# Exploring an antibody Fv against an Anaerolineae recombinase-domain protein

The target is a resolvase/invertase-type recombinase catalytic domain-containing protein from Anaerolineae, or possibly one domain of it.

Target sequence: MDTKPLTSHEPARYRLLLQGRLSADWNDWLTDFVVAYEGEGQLVVTTITGTVRDQAGLFGLLSYVRDLGVPLIAVEWIN

Starting Fv, numbered sequentially along each chain: VH: QVQLQQSGPELVRPGVSVKISCKGSGYTFTSYYTHWVKQSHAESLEWIGVIFNRIGKTNYNQKFKDKATMTVDISSSTAYLELARLTSEDSAIYYCAREEPGEVPMDYWGQGTLVTVSS VL: DIVMTQTPKFLLVSAGDKVTITCKASQSISDWLTWYQQKPGQSPKLLIYYASDRHTGVPDRFTGSGYGTDFTFTISTVQAEDLAVYFCQQDKSLPRTFGGGTKVEIK

Structure prediction before any mutation:
Amino acid sequence: MDTKPLTSHEPARYRLLLQGRLSADWNDWLTDFVVAYEGEGQLVVTTITGTVRDQAGLFGLLSYVRDLGVPLIAVEWIN
Amino acid sequence: QVQLQQSGPELVRPGVSVKISCKGSGYTFTSYYTHWVKQSHAESLEWIGVIFNRIGKTNYNQKFKDKATMTVDISSSTAYLELARLTSEDSAIYYCAREEPGEVPMDYWGQGTLVTVSS
Amino acid sequence: DIVMTQTPKFLLVSAGDKVTITCKASQSISDWLTWYQQKPGQSPKLLIYYASDRHTGVPDRFTGSGYGTDFTFTISTVQAEDLAVYFCQQDKSLPRTFGGGTKVEIK
């Protein structure tokens, strides 16, 4: 059993799920993350997976994604 | 009825600047990206860059970074392309095109604006 | 920049012929490939995106296929109104780049 509590000031791994295909048009902030695509046709989604430094880093990533205009479906903490 | 209506042809002297407009109608302008594309001749298309209409965030093809400036005016649903210090190599047709974030790429295009740089 | 090499540059065909156009990317672009049609005096029109997805209203005779570096666009039975220049474009990596175009004429 390898569970630990999430803290606000330690690195944490997250997966974001976005509707559709995130274009490469928008600069290198995601270079520390794995961007992948799942599904077919109109059901394609983009996953962004990686480690943020802390909770402020998470909200920074969320603000960046918001400013790309692609709908956010889910945010998941991964252990 | 989705429409991107561009400003008319420009005949200009070398060294001046021009500003091309692209008015979007029939869609929620602030929900879309606007792209700009240069066509120098029938077989030469080059991507200039993209702007997110809602926030004015841009990304340029490095080739055009010192030549082109993209802006938007949300209140008039209009995107602009400004071309600086024109030379004969800038003579081309310039297109705008829209893209819905995460969806279909460049699905509707403007009619094009011919820019002719005379010597 | 990813170079898109499009062949042939020119096709002269009869109505009813099959047209095949090839686009080769200088590195893998997965399926991030788009096909445009530009008729004389008109702006480009989206036909196929993500290598094989037909845009709304595009006739079934237009198809696309491919993955990675090698892509094919086909008009199964060409019609007189298909006289145009056809372009491929990648949007996997910046800058977005176009192929050199294929002019299709109907004799």

Every structure and binding outcome here comes from computation, and none has been measured.

## Round 1

Q: Heavy-chain Thr58 grazes target Trp26, and light-chain Asp31 forms a salt bridge with target Arg21. What happens with Thr58Glu and Asp31Gly together?

A: The pair is predicted to be tolerated, and the parent sequence, meaning the best design so far, stays unchanged. Glu58 still grazes Trp26, while Gly31 loses the salt bridge. New contacts may compensate: light-chain Asp91 makes a backbone hydrogen bond to Arg21, light-chain Tyr50 meets target Gly41, and heavy-chain Trp47 meets target Asp25.

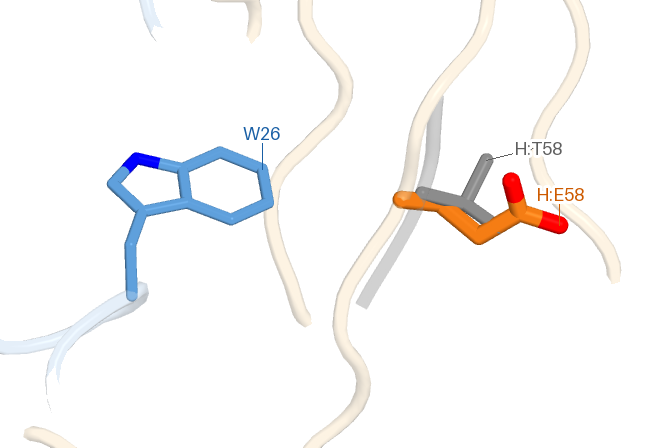
Heavy-chain Thr58Glu beside target Trp26, with the old side chain in gray, the new one in orange and the target in blue. Here and below, any dashes link polar atoms that lie close in one sampled model; some don't hold up in repeat predictions, and the text doesn't count them.

## Round 2

Q: Heavy-chain Gly102, in CDR-H3, shares a backbone-to-backbone hydrogen bond with target Arg21. How does Gly102Leu fare?

A: It is predicted to be severely damaging and is dropped. No reliable bound arrangement emerges, so there are no new contacts to inspect. A close backbone approach plausibly depends on glycine's small size or flexibility.

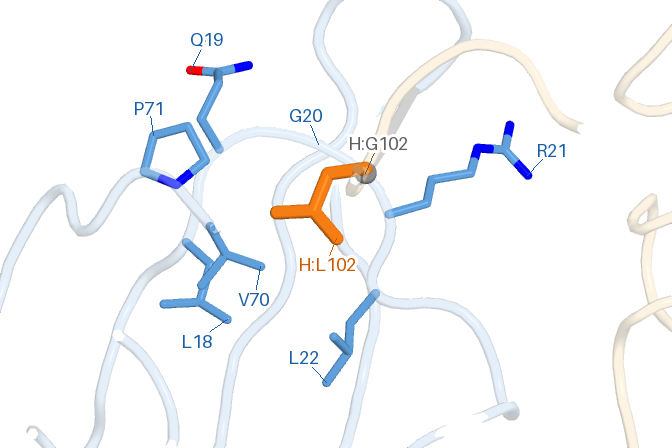
Heavy-chain Gly102Leu with nearby target residues, including Gly20, Arg21, Leu22 and Val70.

## Round 3

Q: Heavy-chain Phe52, in CDR-H2, lies against target Trp26, Asp67, Leu68 and Gly69. What does Phe52Asp do?

A: The prediction is again severely damaging, and the parent sequence stands. The complex cannot be placed with confidence. A negative charge probably sits poorly in a partly hydrophobic patch that already contains the target's Asp67.

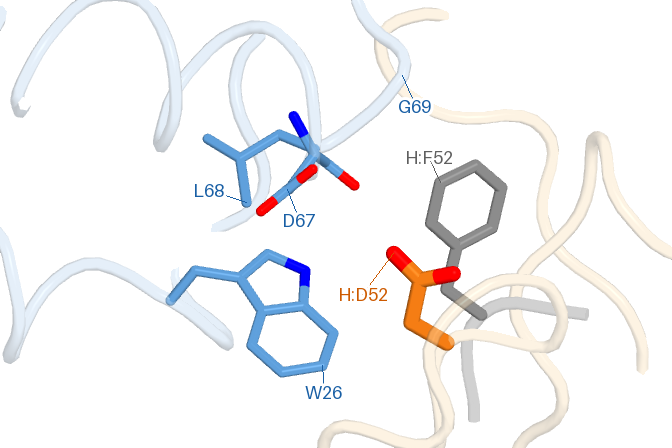
Heavy-chain Phe52Asp with target Trp26, Asp67, Leu68 and Gly69.

## Round 4

Q: Light-chain Asp31, in CDR-L1, pairs with target Arg21. What follows from Asp31Gln alone?

A: Predicted binding hardly moves, so the replacement is tolerated but not adopted. Gln31 only brushes target Gly39, and light-chain Tyr50 leaves Arg21. However, light-chain Asp91 gains a salt bridge and a backbone hydrogen bond to Arg21, suggesting that another acidic residue can take over.

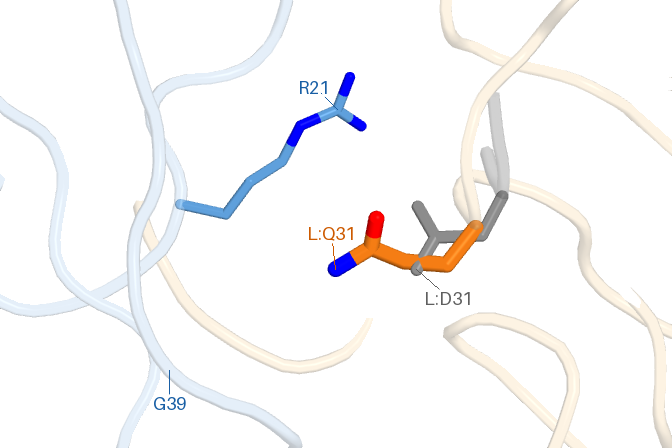
Light-chain Asp31Gln with target Arg21 and Gly39.

## Round 5

Q: Heavy-chain Ile51, in CDR-H2, has no lasting contact with the target. What is the effect of Ile51Leu?

A: It is predicted to be neutral, leaving the parent sequence in place. Leucine makes no lasting contact either, so this exchange of similar side chains probably leaves the binding surface intact.

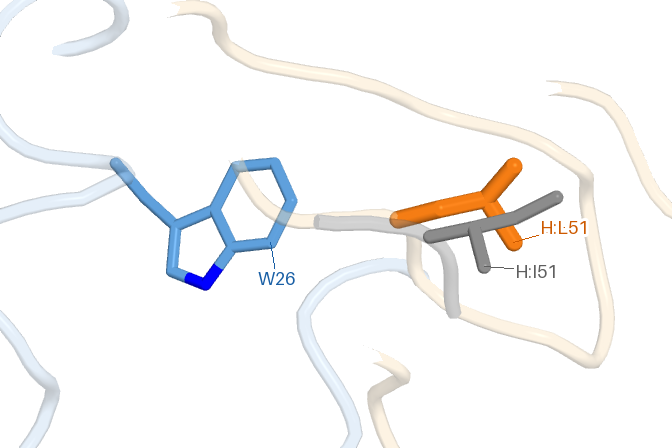
Heavy-chain Ile51Leu with target Trp26.

## Round 6

Q: Light-chain Asp53, in CDR-L2, makes no consistent target contact, while light-chain Leu94, in CDR-L3, rests on target Ala24 and Asp25. How do Asp53Ser and Leu94Ser fare together?

A: They are predicted to be advantageous, and both enter the parent sequence. Ser94 hydrogen-bonds to Asp25, and Ser53 brushes target Gln42, which gains a hydrogen bond from light-chain Tyr49. Heavy-chain Trp47 and Lys57 settle against target Asp25 and Leu68, respectively, and heavy-chain Glu99 no longer crowds the like charge of Asp25. A small hydroxyl may suit that acidic residue better than leucine does, but neither replacement can be credited alone.

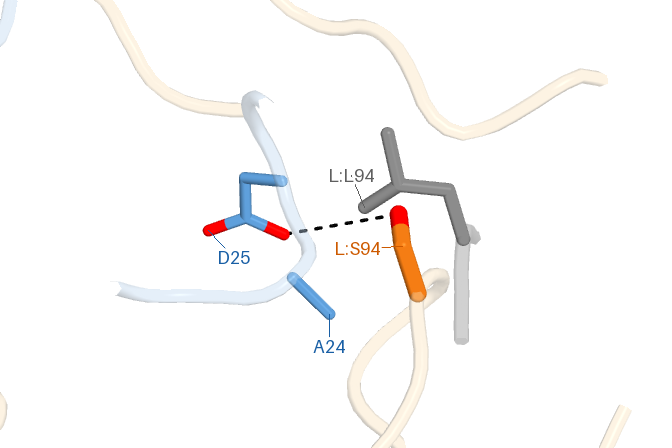
Light-chain Leu94Ser with target Ala24 and Asp25.

## Round 7

Q: Heavy-chain Thr58 still grazes target Trp26, and light-chain Asp31 still pairs with target Arg21. What about Thr58Glu with Asp31Ser?

A: This combination is predicted to be damaging and is set aside. Glu58 stays peripheral and Ser31 disengages. Light-chain Asp91 again picks up Arg21, but light-chain Tyr49, Tyr50 and Ser94 lose contacts with target Gln42, Arg21 and Asp25, respectively. Similar replacements are tolerated in the starting design, so the cost may lie in disturbing the newer arrangement, with each replacement's share unknown.

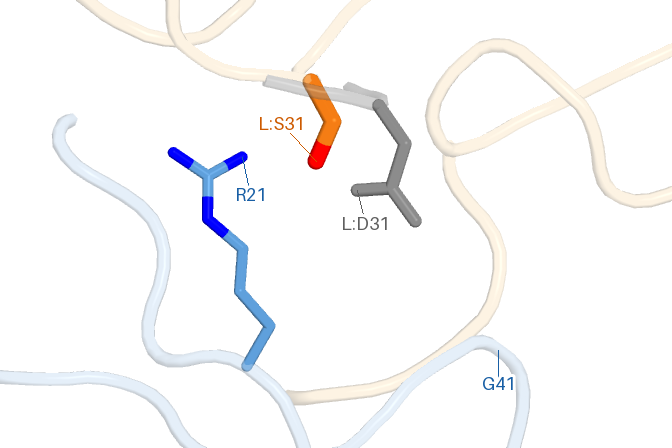
Light-chain Asp31Ser with target Arg21 and Gly41.

## Round 8

Q: Heavy-chain Lys57, in CDR-H2, stretches along target Trp26, Tyr64 and Leu68. What does Lys57Met bring?

A: A damaging effect is predicted, so lysine stays. Methionine touches target Trp26 and Trp29 but leaves Tyr64 and Leu68. Heavy-chain Tyr33 also loses its packing against Leu68, and light-chain Ser94 its hydrogen bond to target Asp25. Lysine's charged tip may hold the side chain in a position that better suits its neighbors.

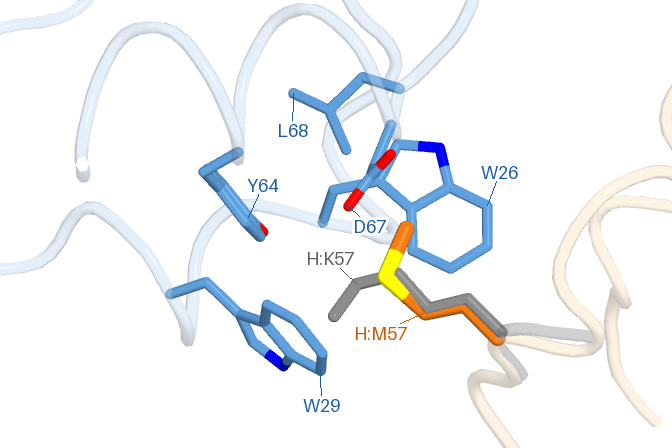
Heavy-chain Lys57Met with target Trp26, Trp29, Tyr64, Asp67 and Leu68.

## Round 9

Q: Heavy-chain Tyr33, in CDR-H1, presses against target Trp26 and Leu68, hydrogen-bonding to Trp26 and to the Leu68 backbone. What happens when Tyr33Phe removes its hydroxyl?

A: The replacement is predicted to be damaging and is not kept. Phe33 retains only the packing against Trp26. Other contacts shift, with heavy-chain Arg54 reaching target Asp67 and light-chain Ser94 losing its bond to target Asp25. The hydroxyl probably anchors the ring across this patch.

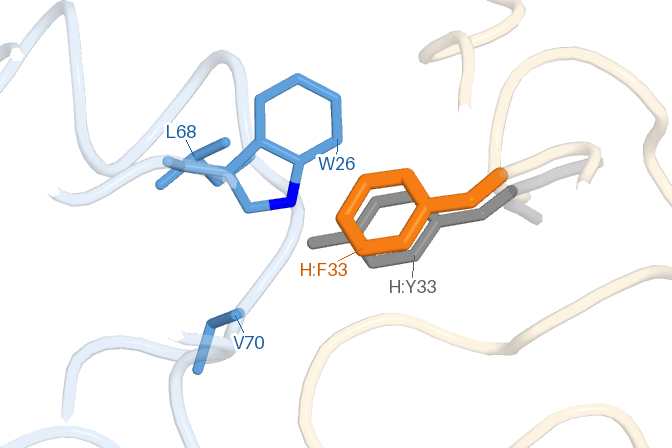
Heavy-chain Tyr33Phe with target Trp26, Leu68 and Val70.

## Round 10

Q: Heavy-chain Tyr33 bridges target Trp26 and Leu68, whereas light-chain Ser93 only skims target Ala24. How does Tyr33Leu with Ser93Glu turn out?

A: The pair is predicted to be severely damaging, and neither is retained. Leu33 touches only Trp26, and Glu93 still skims Ala24. Heavy-chain Lys57 moves from target Leu68 to Trp29, and light-chain Ser94 loses its hydrogen bond. Removing both ring and hydroxyl could explain the larger cost, although the added negative charge at position 93 may contribute.

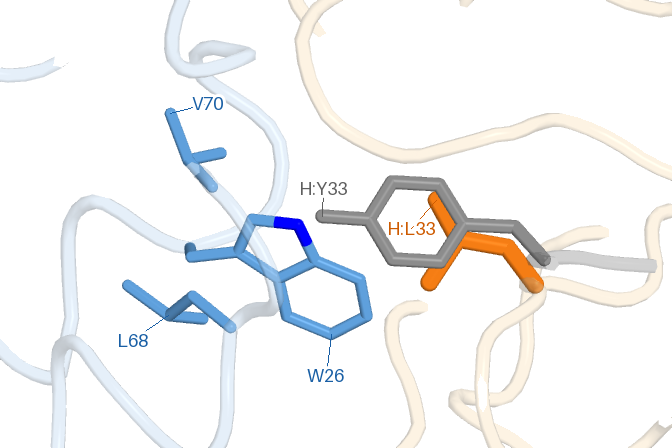
Heavy-chain Tyr33Leu with target Trp26, Leu68 and Val70.

## Round 11

Q: Light-chain His55, in CDR-L2, sits clear of the target. What comes of His55Tyr?

A: It is predicted to be tolerated, without displacing the parent sequence. Tyrosine also stays out of contact, which probably explains the lack of effect.

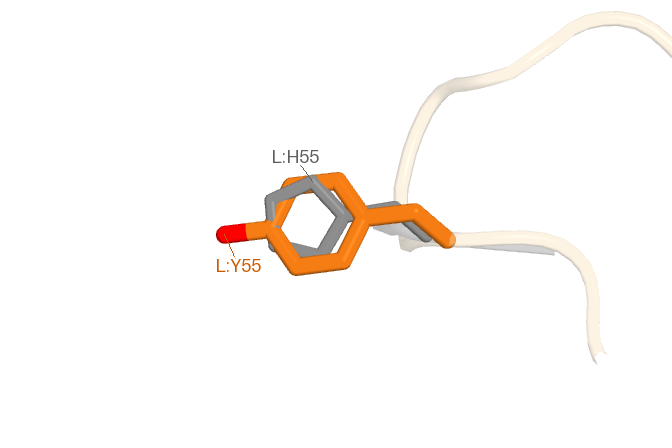
Light-chain His55Tyr, with no target residue near enough to show.

## Round 12

Q: Heavy-chain Phe52 now rests on target Asp67, Leu68 and Gly69, and light-chain Ser94 hydrogen-bonds to target Asp25. What do Phe52Ala and Ser94Lys do together?

A: The predicted result is neutral, so the parent sequence is unchanged. Ala52 touches target Trp26, Lys94 forms a salt bridge with target Asp28, and heavy-chain Glu99 again approaches Asp25. Gains and losses may cancel. Still, the ring at position 52 appears dispensable here, which points toward charge as the trouble with aspartate in round 3.

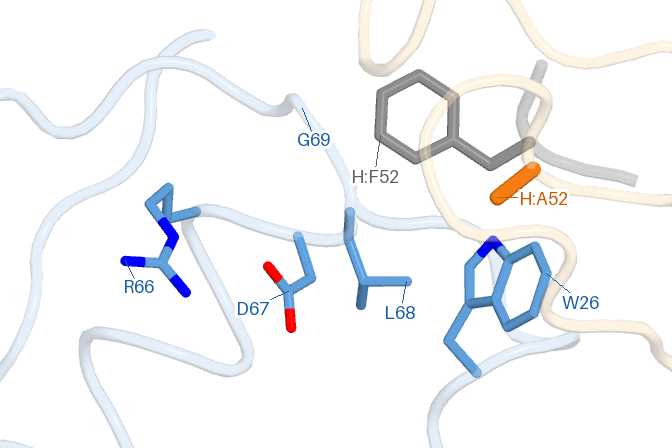
Heavy-chain Phe52Ala with target Trp26, Arg66, Asp67, Leu68 and Gly69.

## Round 13

Q: Light-chain Arg96, in CDR-L3, hydrogen-bonds to target Ser23 and forms a salt bridge with target Asp25. How does Arg96Met compare?

A: Methionine is predicted to be damaging, and arginine stays. Met96 makes only glancing contact with Asp25, which gains packing from light-chain Ser94 but loses it from heavy-chain Val50. The likely cost is depriving that carboxylate of its positive partner.

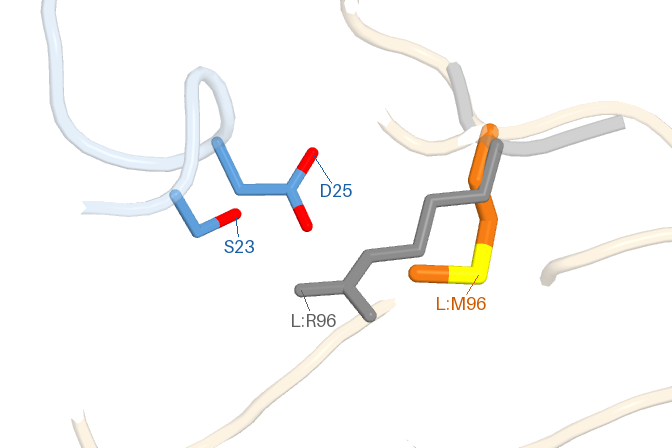
Light-chain Arg96Met with target Ser23 and Asp25.

## Round 14

Q: Heavy-chain Ile55, in CDR-H2, leans on target Asp67. What is the result of Ile55Asn?

A: Predicted to be advantageous, it joins the parent sequence. Asn55 hydrogen-bonds to the Asp67 backbone. A neutral amide probably suits this polar spot near the end of a helix better than a hydrocarbon does.

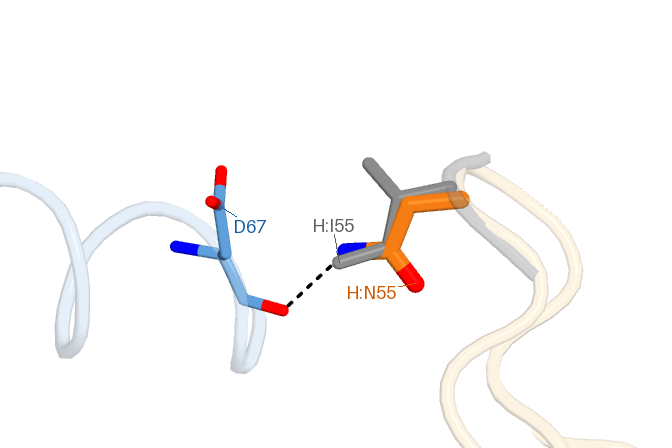
Heavy-chain Ile55Asn with target Asp67.

## Round 15

Q: Light-chain Ser94 offers a hydrogen bond to target Asp25. What happens with Ser94Phe?

A: It is predicted to be severely damaging and is discarded. Phe94 lies against target Asp25 and Trp26 and makes a backbone hydrogen bond to Asp25. Meanwhile, heavy-chain Trp47 and Val50 lose Asp25, and heavy-chain Tyr33 loses its hydrogen bond to Trp26. Since leucine, serine and lysine can all be accommodated, the rigid ring may be wedging the target away from the heavy chain.

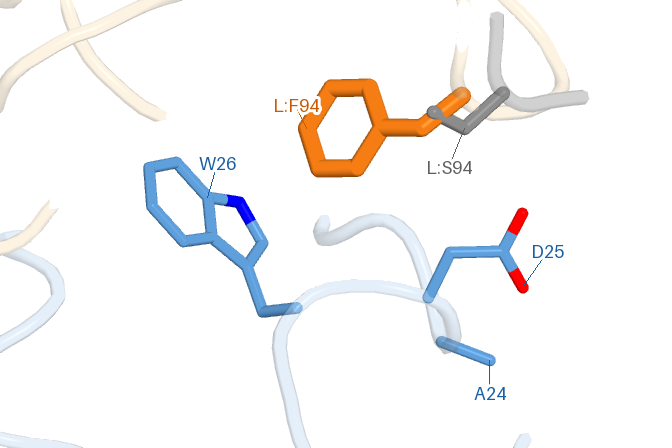
Light-chain Ser94Phe with target Ala24, Asp25 and Trp26.

## Round 16

Q: Heavy-chain Phe52 covers target Asp67, Leu68 and Gly69. How does Phe52Asn fare?

A: This replacement is predicted to be advantageous and is carried forward. Asn52 meets target Trp26 and hydrogen-bonds to the Asp67 backbone in place of heavy-chain Asn55, while heavy-chain Val104 reaches target Arg21. Against that, heavy-chain Tyr33 and light-chain Arg96 lose hydrogen bonds to target Trp26 and Ser23, respectively, and heavy-chain Glu99 nears target Asp25. These mixed contacts do not fully explain the gain. The contrast with similarly sized aspartate suggests that the site accepts a neutral hydrogen-bond donor but resists negative charge.

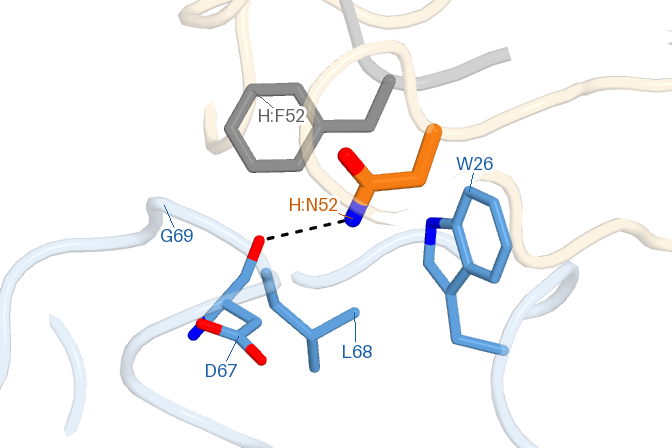
Heavy-chain Phe52Asn with target Trp26, Asp67, Leu68 and Gly69.

## What this target wants

The best design combines heavy-chain Phe52Asn and Ile55Asn with light-chain Asp53Ser and Leu94Ser. It is predicted to bind far better than the start, with a confidently modelled interface.

Final sequence: VH: QVQLQQSGPELVRPGVSVKISCKGSGYTFTSYYTHWVKQSHAESLEWIGVINNRNGKTNYNQKFKDKATMTVDISSSTAYLELARLTSEDSAIYYCAREEPGEVPMDYWGQGTLVTVSS VL: DIVMTQTPKFLLVSAGDKVTITCKASQSISDWLTWYQQKPGQSPKLLIYYASSRHTGVPDRFTGSGYGTDFTFTISTVQAEDLAVYFCQQDKSSPRTFGGGTKVEIK

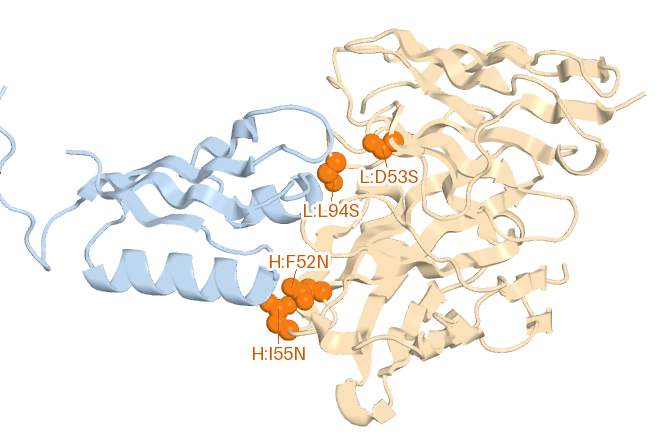
The final complex, with the target in pale blue, the binder in pale orange and the side chains that differ from the start as orange spheres.

Around target Trp26, Tyr64, Asp67 and Leu68, the predictions favor heavy-chain Tyr33 with its hydroxyl, heavy-chain Lys57, and neutral amides at heavy-chain positions 52 and 55. At target Asp25, they favor the positive charge of light-chain Arg96. Serine at light-chain position 94 is favored together with serine at 53, although its hydrogen bond to Asp25 comes and goes.

At target Arg21, the predictions favor glycine at heavy-chain position 102 for backbone pairing, with light-chain Trp32 and Tyr50 supplying aromatic contacts. Light-chain Asp31 is best retained, even though it is replaceable in the starting design.

The changes to avoid, by these predictions, are bulk at heavy-chain 102, negative charge at heavy-chain 52, a large ring at light-chain 94, and purely hydrophobic substitutes for heavy-chain Tyr33, heavy-chain Lys57 or light-chain Arg96.